# Designing a nanobody against a Kaiserbacteria DUF1902 protein

The target is a DUF1902 domain-containing protein from Candidatus Kaiserbacteria, possibly just one domain of it. The site combines helical surface, a stretch of strand and neighbouring loops, with both hydrophobic and polar side chains.

Target sequence: MNTFEKGTVKILLYKDTESGVWYGSALEFNLTVDGDDREVVFLELSRAIKDYIVSAREIGSAALLNQEADPDLLALWYAHSENRALATPSPYTPYLAGTESIAHG

Starting nanobody (VHH): QVQLQESGGGLVQAGGSLRLSCAASGTTSSIVFEGWYRQAPGKERELVAGINGNGNTTYADSVKSRFTISRDNAKNTVYLQMNSLKPEDTAVYYCAALVRSRSFRVYWGQGTQVTVSS

Backbone model:
Amino acid sequence: MNTFEKGTVKILLYKDTESGVWYGSALEFNLTVDGDDREVVFLELSRAIKDYIVSAREIGSAALLNQEADPDLLALWYAHSENRALATPSPYTPYLAGTESIAHG
Amino acid sequence: QVQLQESGGGLVQAGGSLRLSCAASGTTSSIVFEGWYRQAPGKERELVAGINGNGNTTYADSVKSRFTISRDNAKNTVYLQMNSLKPEDTAVYYCAALVRSRSFRVYWGQGTQVTVSS
Repeated sequence: MNTFEKGTVKILLYKDTESGVWYGSALEFNLTVDGDDREVVFLELSRAIKDYIVSAREIGSAALLNQEADPDLLALWYAHSENRALATPSPYTPYLAGTESIAHG
Repeated sequence: QVQLQESGGGLVQAGGSLRLSCAASGTTSSIVFEGWYRQAPGKERELVAGINGNGNTTYADSVKSRFTISRDNAKNTVYLQMNSLKPEDTAVYYCAALVRSRSFRVYWGQGTQVTVSS
């Protein structure tokens, strides 16, 4: 369980295979950013995560840091991080499956 | 960009019910979380109930099964139905919203007093 002071959030950088649009998601925050440039989307996701954590502290709701993740994105995250194929096809091509720390600040 | 107006507070006997309303105006399509908070004298403000953009709800343990949060998207209004009220529920109740634009911002209402007499 994430707190305001510690924890991690799963991040996924992925592309819609049909449209070519890039996405970045913080899974336990249900926070997604999109764009045409992979590197910009990654930078924007990183900024959005920091702003989200600050806002969750201000509003005083740790539940915002511990949401139920989208099951399809979560499956894609585990599959990519473990270098395994999905049981069912995904409309998304993963690029990065990682974590970000929830740290004071 | 978002303004919150609470209503529905007042004096009620223990065991009674009350429904609080939080009407939102402005750029309400950007709201990602709305919550009811309460603060009793000498205590810290606490989250009572919250609802996210997906409709998922969360509750403080002290109010589970007695309080219900809901949202009417057509009216941009969030409700807190408070049943089986206890004197311990006496507090100022605040509505808050987390709004996403280029960044995240928190907006608070002014608060409404709920007093539960024994």

Residues are numbered sequentially along each chain, not by an antibody scheme. Every structure and binding effect here is computed rather than measured.

At the start, the binder's F33, Y37, A96, V106 and W108 gather around target I59. Binder N52 hydrogen-bonds to target Q67, while CDR3 reaches across a helix to the strand. Mutations always refer to the binder, and each round builds on the best design so far.

## Round 1

Q: True or false: relative to the starting design, R100->V + S103->N would favor binding.

A: False; the pair is predicted to disfavor it. In CDR3, R100 hydrogen-bonds to the backbone of target T32, and S103 grazes target D51. The variant cannot be placed reliably on the target. Valine's side chain cannot donate that bond, a plausible cause, though the two mutations are not separated here.

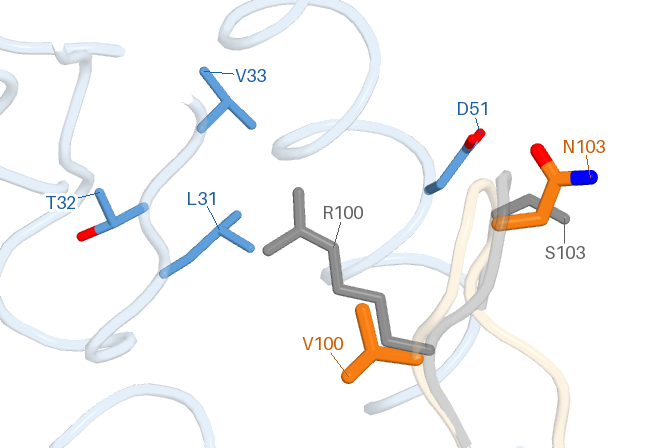
R100->V + S103->N near target L31, T32, V33 and D51, with old side chains gray, new ones orange and target residues blue. Each close-up shows one of several predicted models, with close polar atoms joined by dashes; some don't hold up in repeat predictions, and the text doesn't count them.

## Round 2

Q: Suppose F104->L were introduced. What would happen to binding?

A: It is predicted to weaken. The ring of CDR3 residue F104 lies against target L31, D51 and Y52, where strand meets helix. With leucine, the binding mode becomes uncertain. Leucine is hydrophobic too, so this spot probably also needs the size or flat shape of phenylalanine.

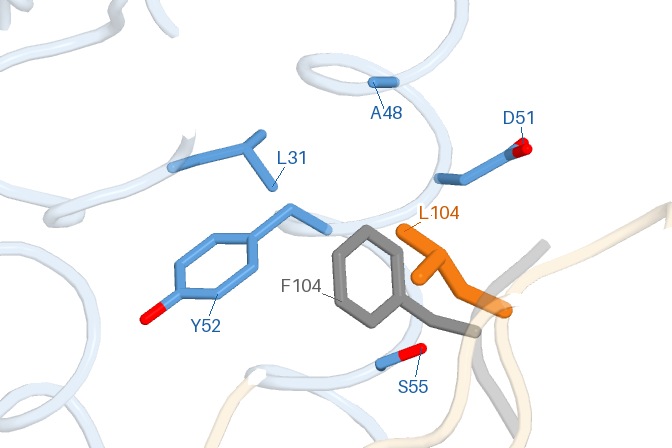
F104->L beside target L31, D51 and Y52.

## Round 3

Q: Is binding preserved in the S103->H variant?

A: Yes, essentially preserved in the prediction. Histidine only brushes target D51, as serine does. A hydrogen bond appears between the binder's F104 backbone and D51, but brings no evident gain, so serine stays.

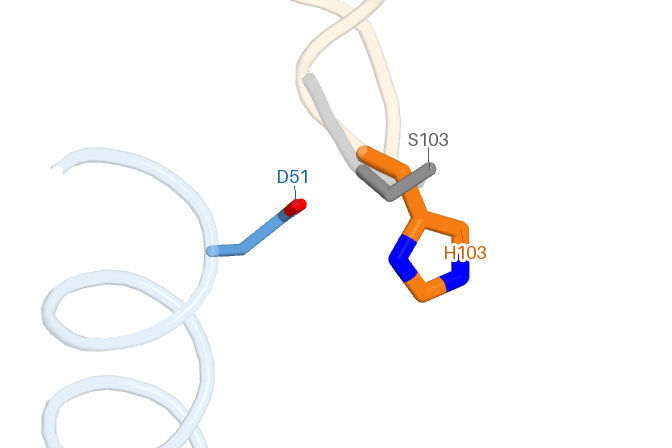
S103->H next to target D51.

## Round 4

Q: Rank F33->Y + F104->H against the best design so far: which binds more strongly?

A: The existing design is predicted to bind more strongly. F33, in CDR1, rests on target I59 and L64, while F104 meets target L31, D51 and Y52. The variant finds no dependable placement. Histidine is smaller and more polar than phenylalanine, so round 2 makes it a suspect, but this pair alone cannot settle the cause.

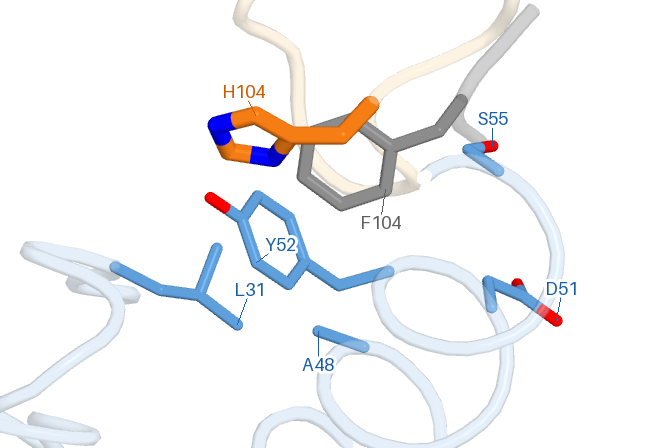
F104->H beside target L31, D51 and Y52.

## Round 5

Q: Is F104->N + V106->I bad news for binding?

A: Yes, predicted binding suffers. V106, also in CDR3, sits against target S55, E58 and I59, and isoleucine adds just one carbon. Asparagine is the more drastic change, putting a small polar amide where a ring covers target L31 and Y52. The modelled complex is unreliable, and the loss of F104 is again the likelier reason.

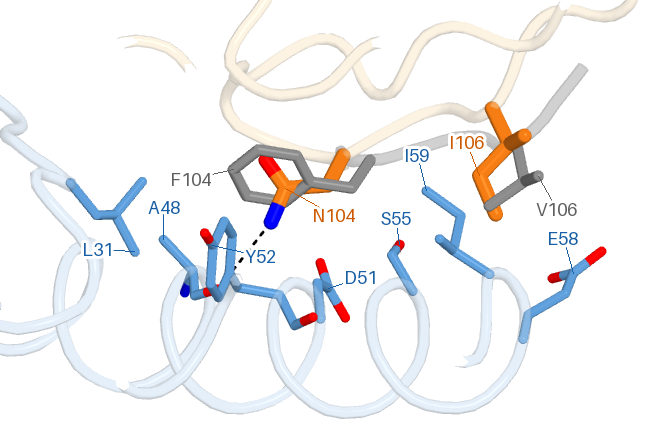
F104->N + V106->I with target L31, D51, Y52, S55, E58 and I59.

## Round 6

Q: True or false: relative to the best design so far, F33->Y alone would favor binding.

A: True, and the predicted gain is large. Tyrosine keeps the aromatic ring against target I59 and L64 and adds a hydroxyl. The contacts are unchanged, so they do not explain the improvement. The result does point to F104->H as the trouble in round 4. Y33 is carried forward.

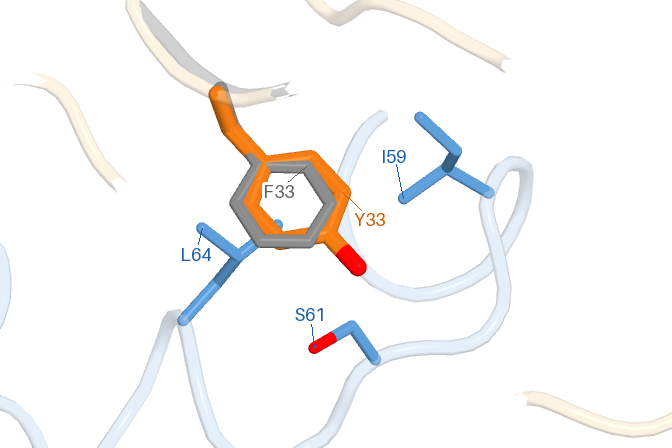
F33->Y among target I59, S61 and L64.

## Round 7

Q: Suppose N52->L were introduced. What would happen to binding?

A: It is predicted to improve. In CDR2, N52 hydrogen-bonds to target Q67; leucine gives up that bond and nestles against both Q67 and target L64. Binder Y33 now hydrogen-bonds to target S61, and binder L98 shifts from target Y52 to S55 and L64. Covering the hydrophobic L64 is probably worth more than a polar bond that water can replace. L52 is kept.

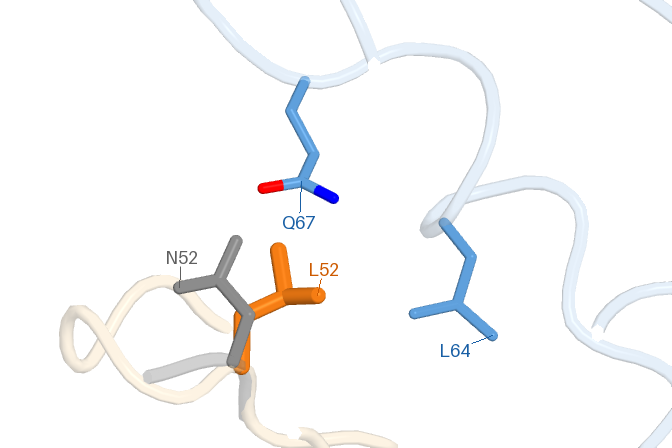
N52->L beside target L64 and Q67.

## Round 8

Q: Is binding preserved in the S103->R variant?

A: Yes, the prediction is about the same. Arginine could in principle form a salt bridge with target D51, but it only skims that residue, like serine. A nearby opposite charge does not guarantee a pairing, and the mutation is not adopted.

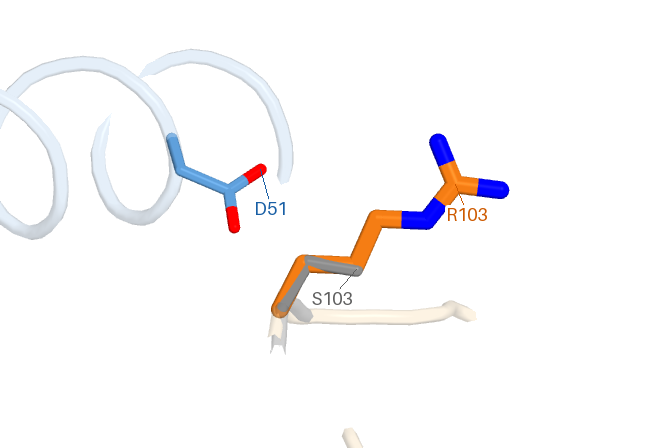
S103->R next to target D51.

## Round 9

Q: Rank A96->G against the best design so far: which binds more strongly?

A: Neither; they look equivalent in the model. A96, at the base of CDR3, sets its methyl against target I59, and glycine leaves only a faint contact. Larger binder side chains also surround I59, which may explain why the methyl is dispensable. Alanine remains.

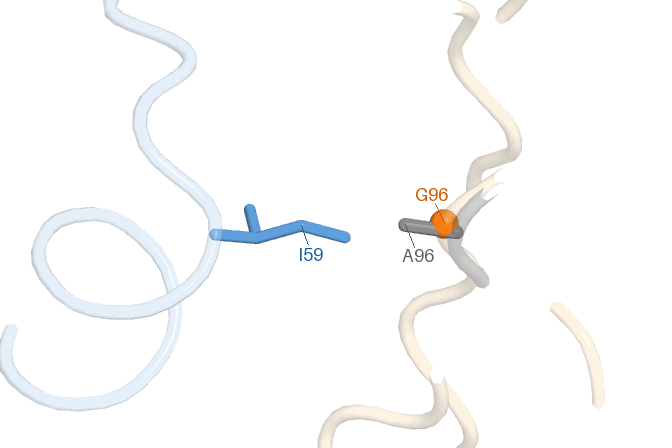
A96->G beside target I59.

## Round 10

Q: Is S103->L bad news for binding?

A: No, the predicted effect is neutral. Leucine makes fuller contact with target D51 than serine does, while binder L98 loses touch with target S55. A hydrocarbon side chain probably gains little from leaning on a carboxylate. The best design so far is unchanged.

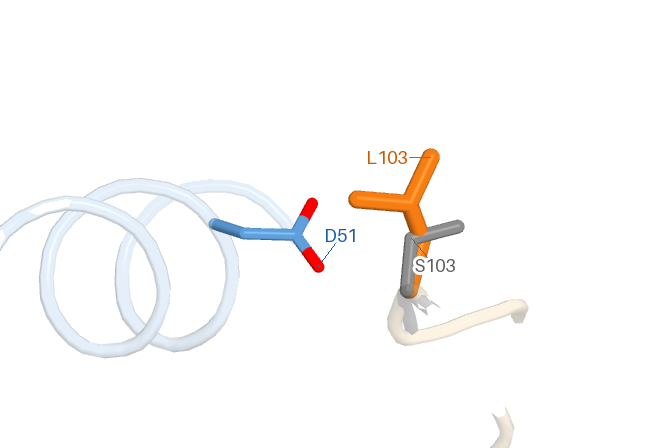
S103->L next to target D51.

## Round 11

Q: True or false: relative to the best design so far, R100->K + F104->Y would favor binding.

A: False; binding is expected to weaken. Lysine keeps the positive charge but loses arginine's hydrogen bond to the target T32 backbone. Tyrosine retains the contacts with target L31, D51 and Y52, and its backbone hydrogen-bonds to D51. Binder framework residue L47 also loses contact with target S61. The missing T32 bond is a reasonable explanation, though the added hydroxyl may contribute.

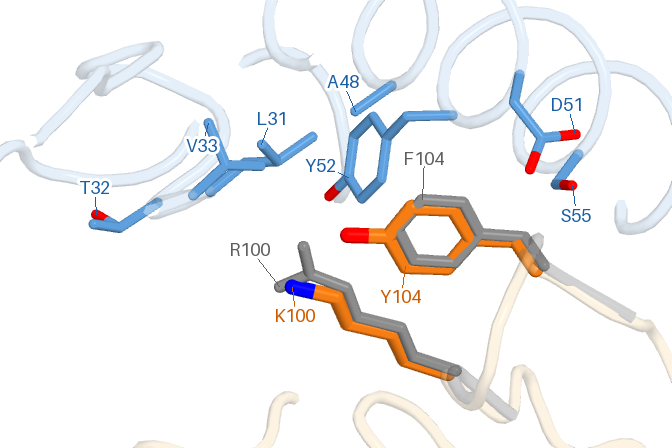
R100->K + F104->Y with target L31, T32, D51 and Y52.

## Round 12

Q: Suppose V99->I + S101->G were introduced. What would happen to binding?

A: Probably little change at all, according to the model. Neither CDR3 position holds a lasting contact with the target, before or after. Binder Y33 loses its hydrogen bond to target S61, and binder L47 its contact there, which suggests neither is essential. The pair is set aside.

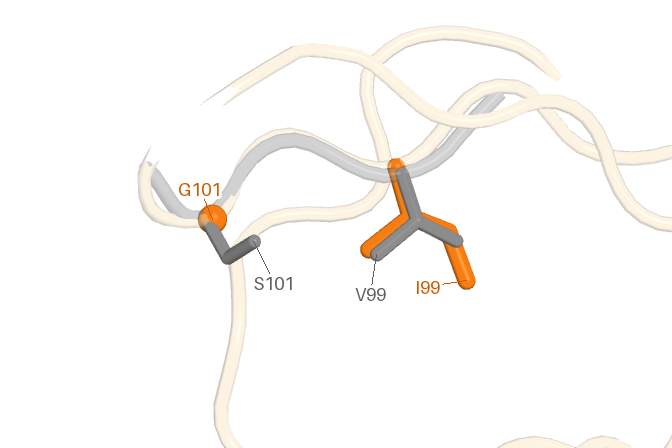
V99->I + S101->G, with no target residue close enough to be drawn.

## Round 13

Q: Is binding preserved in the Y33->A + L98->T variant?

A: No, predicted binding is greatly reduced. Y33 covers target I59, S61 and L64, and L98, in CDR3, lies against target S55 and L64. Alanine removes the ring, threonine is shorter and more polar than leucine, and no credible complex emerges. Together they probably leave the target's hydrophobic patch poorly covered, though their shares are unknown.

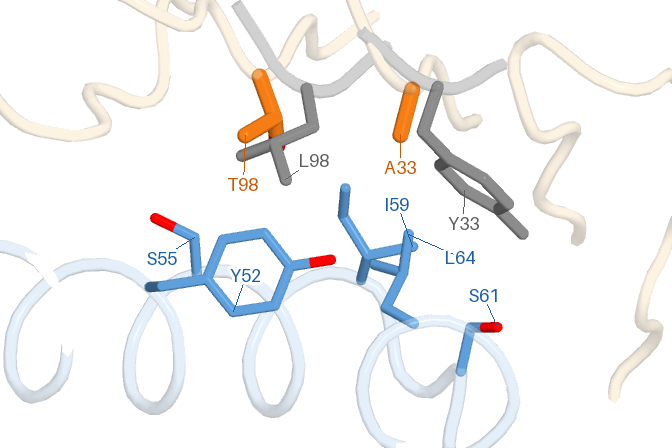
Y33->A + L98->T with target S55, I59, S61 and L64.

## Round 14

Q: Rank R100->H against the best design so far: which binds more strongly?

A: The design with arginine is predicted to bind more strongly. Histidine loses the bond to the target T32 backbone and merely grazes target L31, while binder L98 slips off target S55. This time position 100 changes alone. Together with the valine and lysine variants, it suggests that the strand calls for arginine's long reach and hydrogen-bonding guanidinium group.

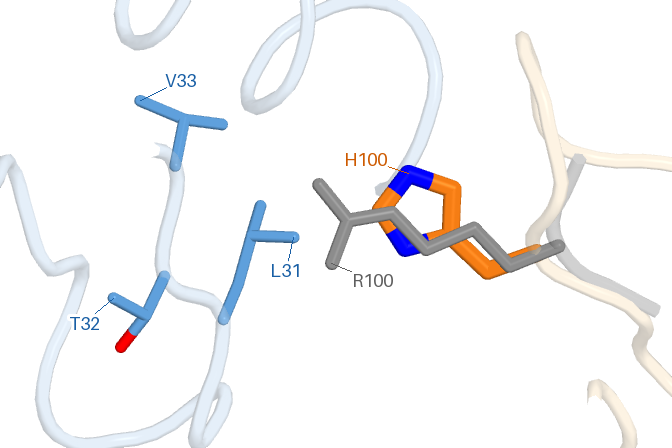
R100->H near target L31, T32 and V33.

## Round 15

Q: Is S103->E bad news for binding?

A: No, it is neutral news in the prediction. Glutamate might be expected to repel target D51, but the contact stays marginal. Since a positive charge makes no difference either, this side chain probably faces mostly solvent. Serine is retained.

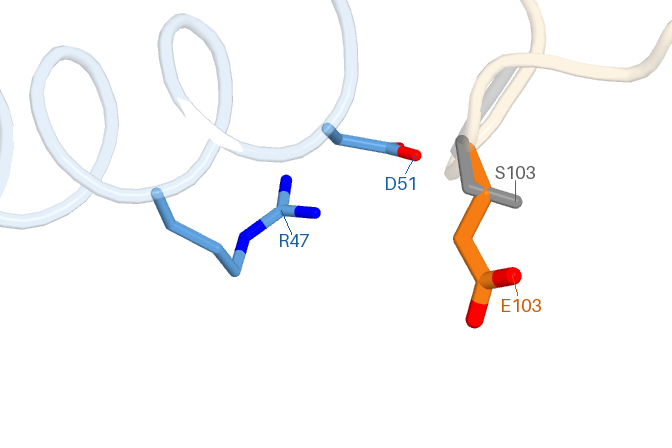
S103->E near target R47 and D51.

## Round 16

Q: True or false: relative to the best design so far, T58->S + S103->R would favor binding.

A: False; predicted binding is about the same. In CDR2, T58 rests on target A63, and serine, lacking the methyl, loosens that contact. R103 now lies near the like charge of target R47. Binder Y33 loses its hydrogen bond to target S61, binder L47 leaves S61, and binder W108 leaves target I59. These losses appear tolerable, but neither mutation is kept.

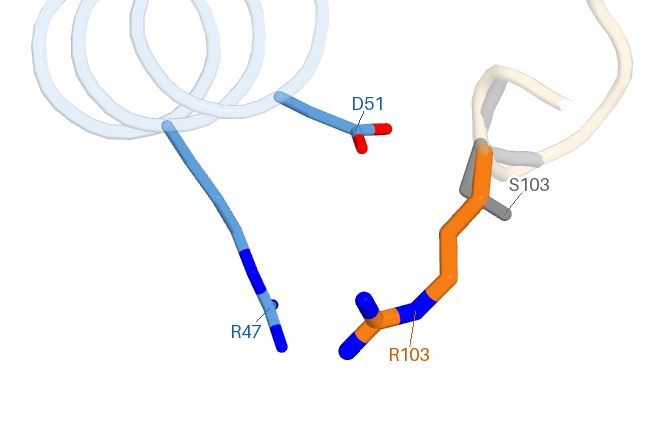
S103->R near target R47 and D51.

## Round 17

Q: Suppose Y33->N + L98->V were introduced. What would happen to binding?

A: It is predicted to weaken sharply, and the binder's position becomes uncertain. Asparagine can hydrogen-bond but cannot replace the ring over target I59 and L64. Valine stays hydrophobic but has less reach toward target S55 and L64. As in round 13, lost bulk is a likely cause, with neither position tested separately.

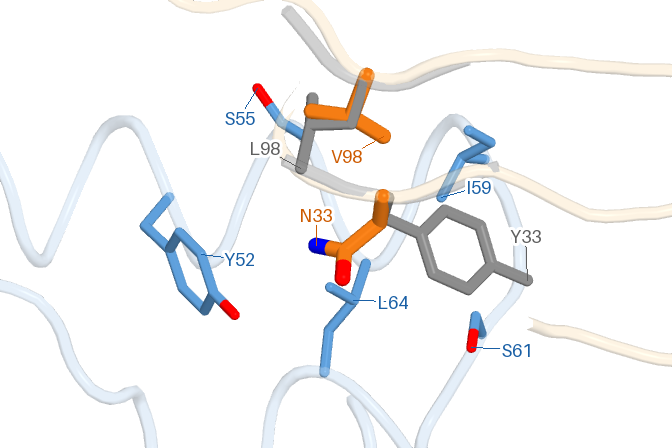
Y33->N + L98->V, laid onto the earlier design's pose, with target S55, I59, S61 and L64.

## Round 18

Q: Is binding preserved in the S101->G + V106->I variant?

A: Preserved and improved, the model predicts. Position 101 still has no stable target contact. V106 by now touches target E58 and I59, and the larger isoleucine also reaches target S55. The binder's R102 backbone gains a hydrogen bond to target R47, while binder W108 loses contact with target I59.

A closer fit against the helix could explain the gain, especially as G101 is part of a neutral pair in round 12. However, glycine may help the loop adjust, and neither mutation is tested alone. Both are carried forward.

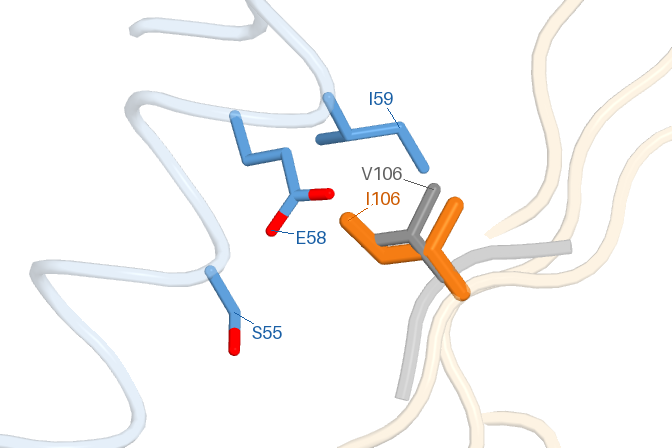
V106->I beside target S55, E58 and I59.

## The resulting design

The best design overall carries F33->Y + N52->L + S101->G + V106->I. It is predicted to bind far better than the start, and its interface is modelled with confidence.

Final sequence: QVQLQESGGGLVQAGGSLRLSCAASGTTSSIVYEGWYRQAPGKERELVAGILGNGNTTYADSVKSRFTISRDNAKNTVYLQMNSLKPEDTAVYYCAALVRGRSFRIYWGQGTQVTVSS

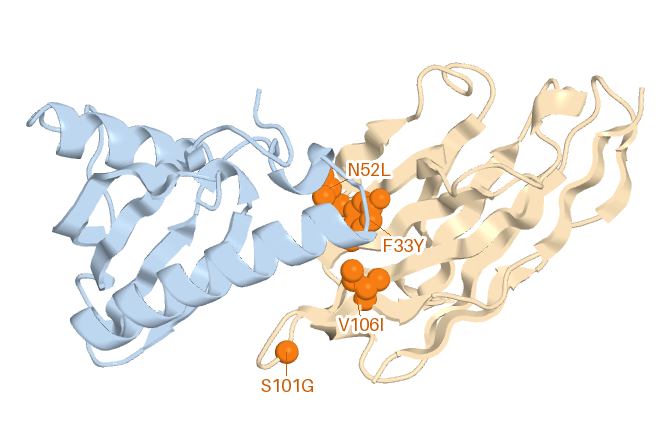
The whole final complex, with the target pale blue, the binder pale orange and side chains that differ from the start as orange spheres.

## What this target wants from a binder

The predictions favor generous hydrophobic cover over target I59 and L64 and the adjoining helix. On the binder, that means tyrosine at 33, leucine at 52 and 98, and probably isoleucine at 106. Framework Y37, never varied, also contacts I59 and hydrogen-bonds to its backbone.

Toward the strand, they favor phenylalanine at binder 104, against target L31, D51 and Y52, and arginine at binder 100, bonded to the target T32 backbone. Binder position 103 accepts varied side chains without benefit, and 58, 96 and 99 tolerate the small changes tried.

The changes to avoid, on these predictions, are replacing R100, putting a smaller or more polar residue at binder 104, and shrinking binder 33 and 98 together.